User: What surface does this nanobody cover on its target, the ribonuclease P protein component from Planctomycetia?

Target: MAFRFQKSDRLLTSFEFQRVYESGMHAADDTLVVIVSPNSLAISRLGLAVSRKAGNAVMRNCWKRRIREAFRTTRSDFPIGLDIVVRPRKGGTPDSRLIHQSLSRLINKASKKTDSQSSSGGMTG

Starting nanobody: QVKLQESGGGLVQPGGSLRLSCASSVPIDDFVLMGWYRQAPGKQRELVAGIFDDGMTVYADSVKGRFTISRDDAKNTVFLQMNSLTTEDTAVYYCNALYIDDDTRTRYWGQGTQVTVSS

Model: It covers a helical face running from target S14 to E22, neighbouring strands carrying H26, I35 and R87, and a basic rim including R52, K53 and R89. Numbering is sequential along each chain, with no antibody scheme. All structures and binding effects here are model predictions, not experimental findings.

User: What do the nanobody mutations F52M and G55D do together in CDR2?

Model: They are predicted to strengthen binding, and this mutant becomes the current lead. M52 keeps the phenylalanine's contacts with target F17, Q18 and Y21 and adds S14. D55 forms a salt bridge with target R52, where glycine had no steady partner. Flexible packing and charge pairing may both help, but their shares cannot be separated.

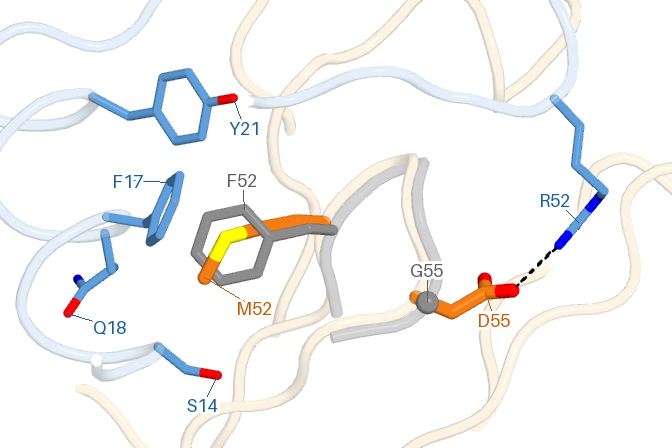
F52M and G55D near target S14, F17, Q18, Y21 and R52, with old side chains gray, new ones orange and target residues blue. Here and below, any dashes link polar atoms that lie close in one sampled model; the text goes by what most predictions agree on, which may be fewer bonds.

User: And I100E, in CDR3?

Model: Predicted binding is sharply reduced. I100 rests against target H26, whereas the mutant cannot be placed with confidence. A charge is probably poorly suited to this packing site.

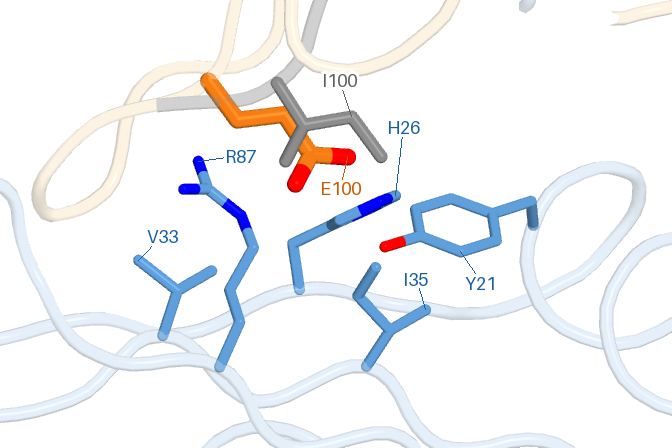
I100E with target Y21, H26, V33, I35 and R87.

User: What about V58Q in CDR2?

Model: It is predicted to weaken binding greatly. V58 sits against target F15 and Q18, and glutamine yields no reliable pose. A longer, polar side chain may fit badly there.

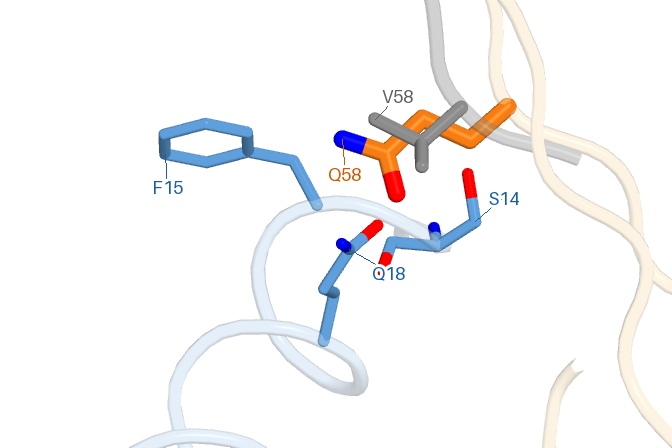
V58Q beside target S14, F15 and Q18.

User: How does D29W fare in CDR1?

Model: Predicted binding is essentially unchanged, so D29 stays. Tryptophan gives up a salt bridge to target K53, but lies against target R52 and K53 and hydrogen-bonds to the latter's backbone. Binder D53 also replaces binder D30 as that lysine's partner, so gains and losses may cancel.

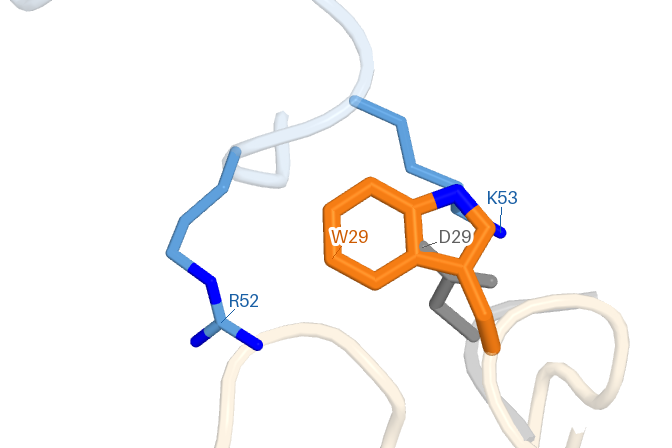
D29W beside target R52 and K53.

User: And D103Y in CDR3?

Model: Predicted binding hardly moves, and the mutation is not kept. Both side chains only graze target H26.

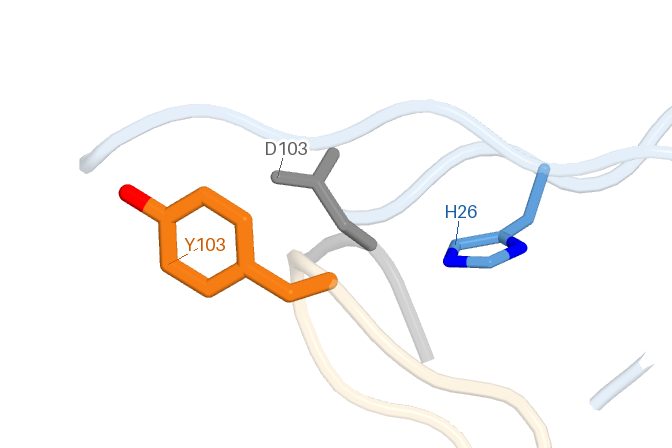
D103Y near target H26.

User: What if D55 is lengthened, with D55E?

Model: Predicted binding stays about the same, and D55 remains. Either acid reaches target R52. Binder R105 gains a hydrogen bond to the target's G24 backbone, without evident benefit.

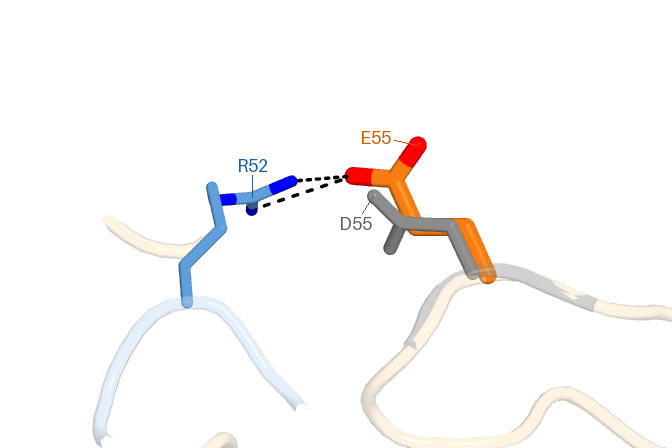
D55E beside target R52.

User: What does R107Y do in CDR3?

Model: It is predicted to weaken binding severely. The salt bridge to target E22 gives way to a hydrogen bond with that residue's backbone. Binder R105 again picks up target G24, but neutral bonds apparently cannot replace the charge pair.

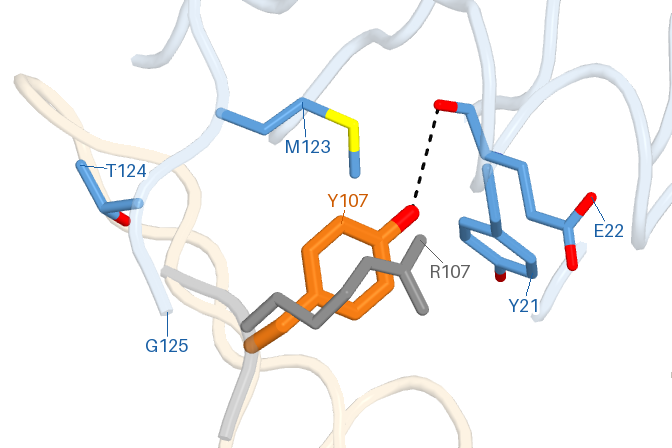
R107Y with target Y21, E22, M123, T124 and G125.

User: And T104L, in the same loop?

Model: Predicted binding is improved, making this mutant the current lead. Threonine and leucine both merely brush target H26, so the contacts do not explain the gain.

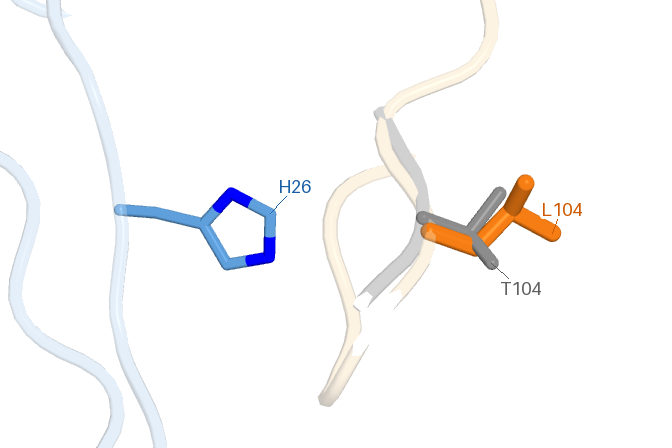
T104L near target H26.

User: How about V58Y?

Model: Predicted binding is reduced, so valine stays. Tyrosine keeps target S14 and Q18 and adds F15, but binder M52 loses target S14 and binder L33 loses target E22. The ring may crowd its neighbours, which, together with V58Q, suggests a site for something compact and nonpolar.

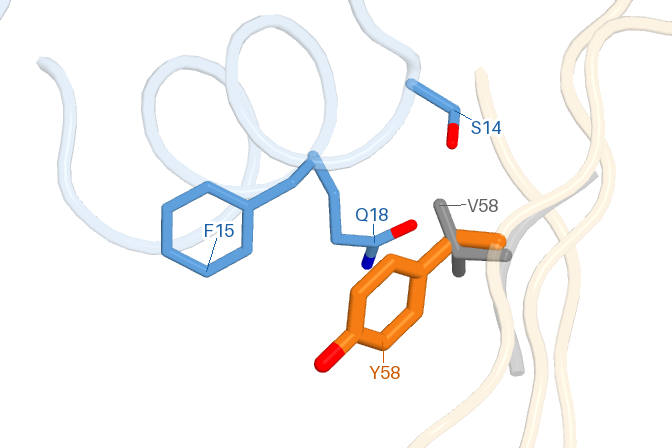
V58Y beside target S14, F15 and Q18.

User: What follows from reversing a charge with R107E?

Model: Predicted binding falls steeply. The bridge to target E22 disappears, and the nanobody adopts a different pose in which E107 hydrogen-bonds to target S14. Repulsion between the two glutamates is a plausible cause.

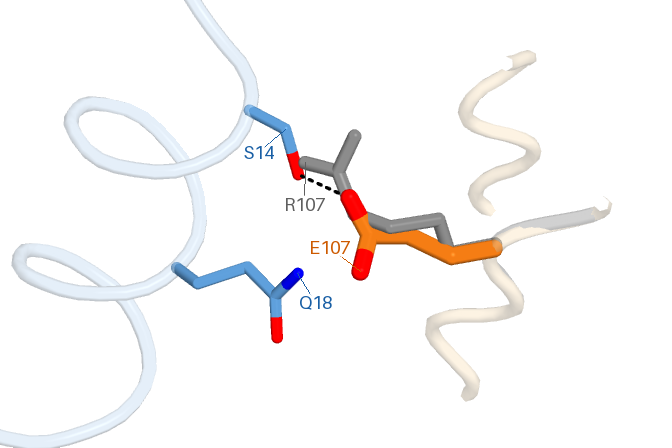
R107E with target S14 and Q18, the old binder laid onto the new pose.

User: And M56R in CDR2?

Model: It is predicted to strengthen binding and joins the current lead. Arginine preserves methionine's packing against target S14 and F17 while adding a hydrogen bond to the target's L48 backbone. Its long stem seems to do the old job while its polar tip finds a new partner.

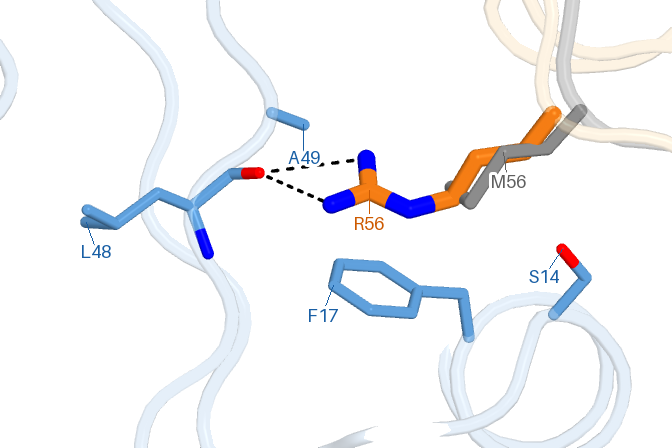
M56R with target S14, F17, L48 and A49.

User: What happens with D30Q in CDR1?

Model: Predicted binding is little changed, and D30 is retained. A salt bridge to target K53 dwindles to a glancing contact, suggesting that this pair contributes little.

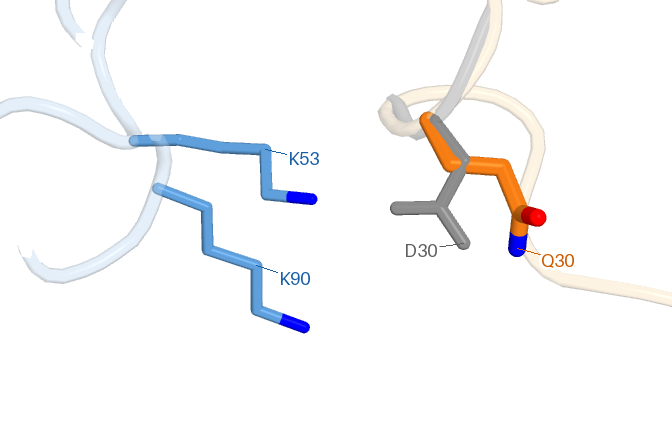
D30Q near target K53 and K90.

User: And R105Y in CDR3?

Model: It is predicted to weaken binding, so arginine stays. R105 hydrogen-bonds to the backbone of target Y21 and E22. Tyrosine keeps only the Y21 bond, and its new packing against target H26 apparently does not compensate. Arginine's several donors likely suit the carbonyls at this helix end.

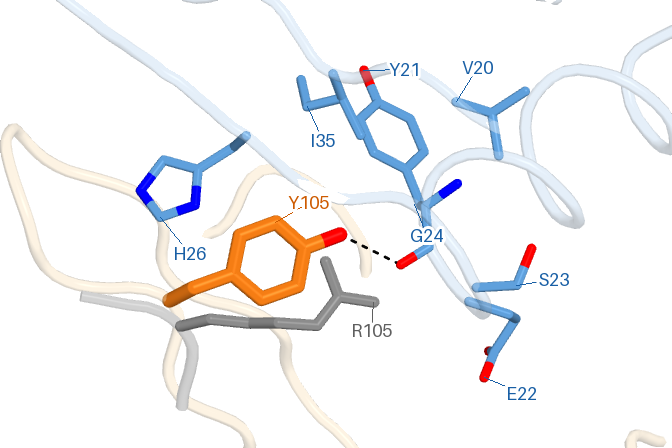
R105Y with target V20 through G24, H26 and I35.

User: What about M52E?

Model: Predicted binding is greatly reduced. Methionine touches target S14, F17, Q18 and Y21, while glutamate retains only Y21. This aromatic patch accommodates phenylalanine and methionine, so it probably needs a hydrophobic partner.

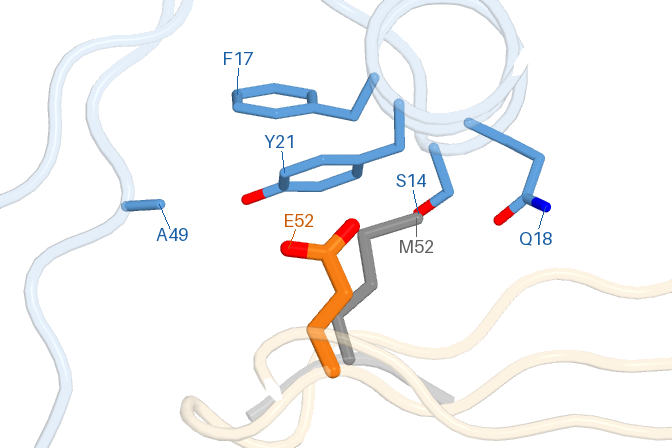
M52E with target S14, F17, Q18, Y21 and A49.

User: How do R56M and I100V fare together?

Model: The pair is predicted to weaken binding substantially and is dropped. M56 still meets target S14 and F17 but lacks the L48 backbone bond. V100 keeps target H26 but loses I35, and binder D101 loses its bridge to target R89. Undoing M56R presumably costs something, while I100V's own share is unknown.

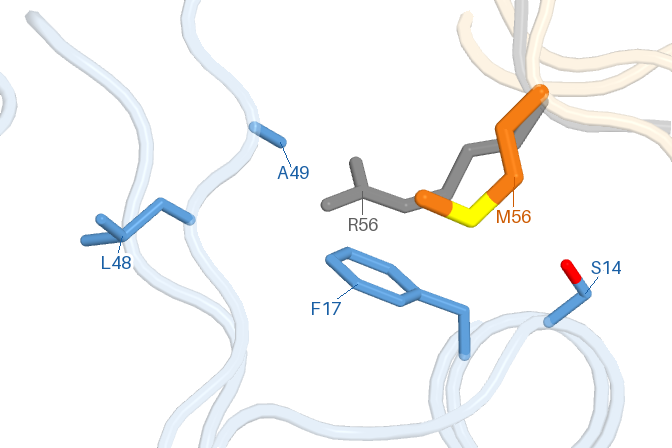
R56M with target S14, F17, L48 and A49.

User: And L33H in CDR1 with R107L?

Model: Predicted binding drops heavily. H33 adds a hydrogen bond to target Q18, which leucine only rested against, while L107 has no steady partner in place of target E22. The pose shifts, and binder R56, V58 and D101 each lose a contact. The damage fits the other R107 mutants, but neither mutation is isolated here.

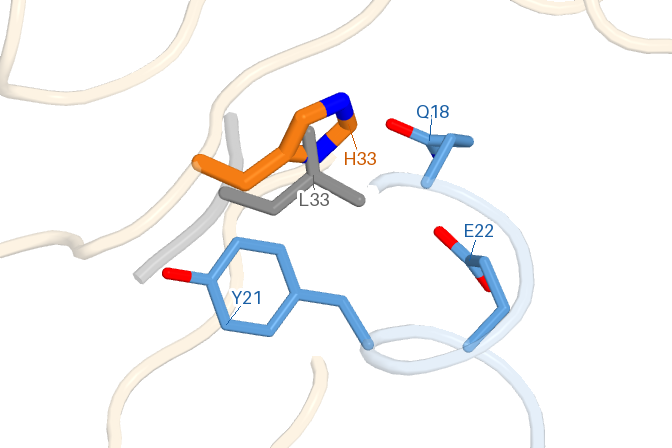
L33H with target Q18, Y21 and E22.

User: What does L98P do in CDR3?

Model: It is predicted to weaken binding by a wide margin. Leucine presses against target Y21, which proline scarcely reaches. Binder D101 loses its bridge to target R89, and binder D102 its backbone bond to target H26, although binder R107 gains packing against target E22. Proline may distort the loop as well as remove a contact.

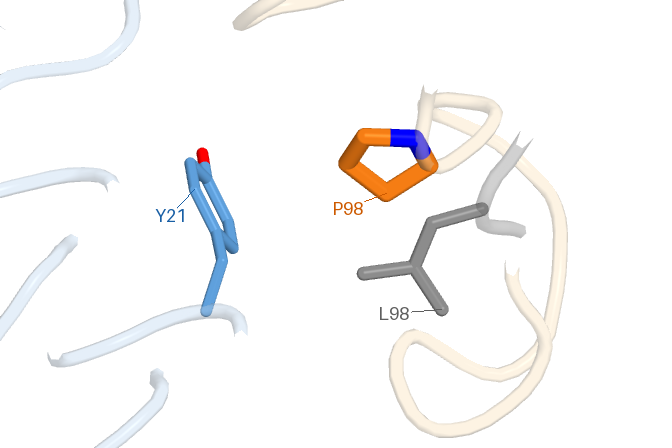
L98P beside target Y21.

User: Which design comes out best overall?

Model: The one carrying F52M, G55D, M56R and T104L. Its predicted binding is far stronger than the starting nanobody's, and its interface is modelled with confidence. In that model, target R52 pairs with the binder's framework residue D73 rather than D55.

Final nanobody: QVKLQESGGGLVQPGGSLRLSCASSVPIDDFVLMGWYRQAPGKQRELVAGIMDDDRTVYADSVKGRFTISRDDAKNTVFLQMNSLTTEDTAVYYCNALYIDDDLRTRYWGQGTQVTVSS

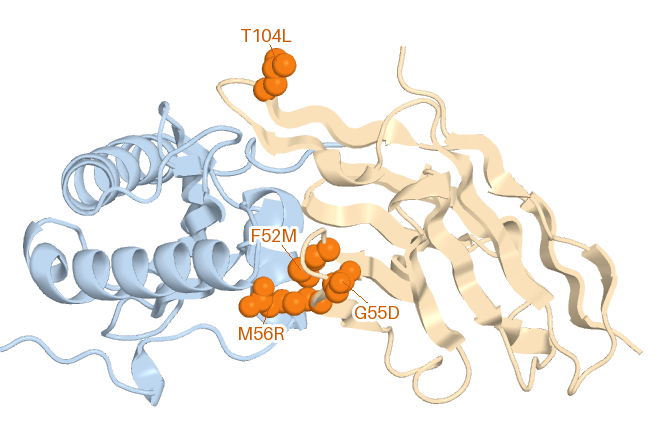
The final complex, with the target pale blue, the binder pale orange and side chains that differ from the start as orange spheres.

User: So what does this target want from a binder?

Model: The predictions favor a hydrophobic centre: methionine at binder position 52 over target F17 and Y21, compact valine at 58 by target F15 and Q18, leucine at 98 on target Y21, and isoleucine at 100 against target H26 and I35. Around it they favor arginines at binder 56, 105 and 107, meeting the target's L48 backbone, helix end and E22 side chain, respectively. Leucine at binder 104 is also favored, for unclear reasons.

Binder acids D53, D101 and D102 face target R87 and R89, though their importance is untested, while binder positions 29, 30, 55 and 103 tolerate the changes tried. The predictions argue against acids at binder 52 or 100, longer or bulkier side chains at 58, proline at 98, tyrosine at 105, and losing the positive charge at 107.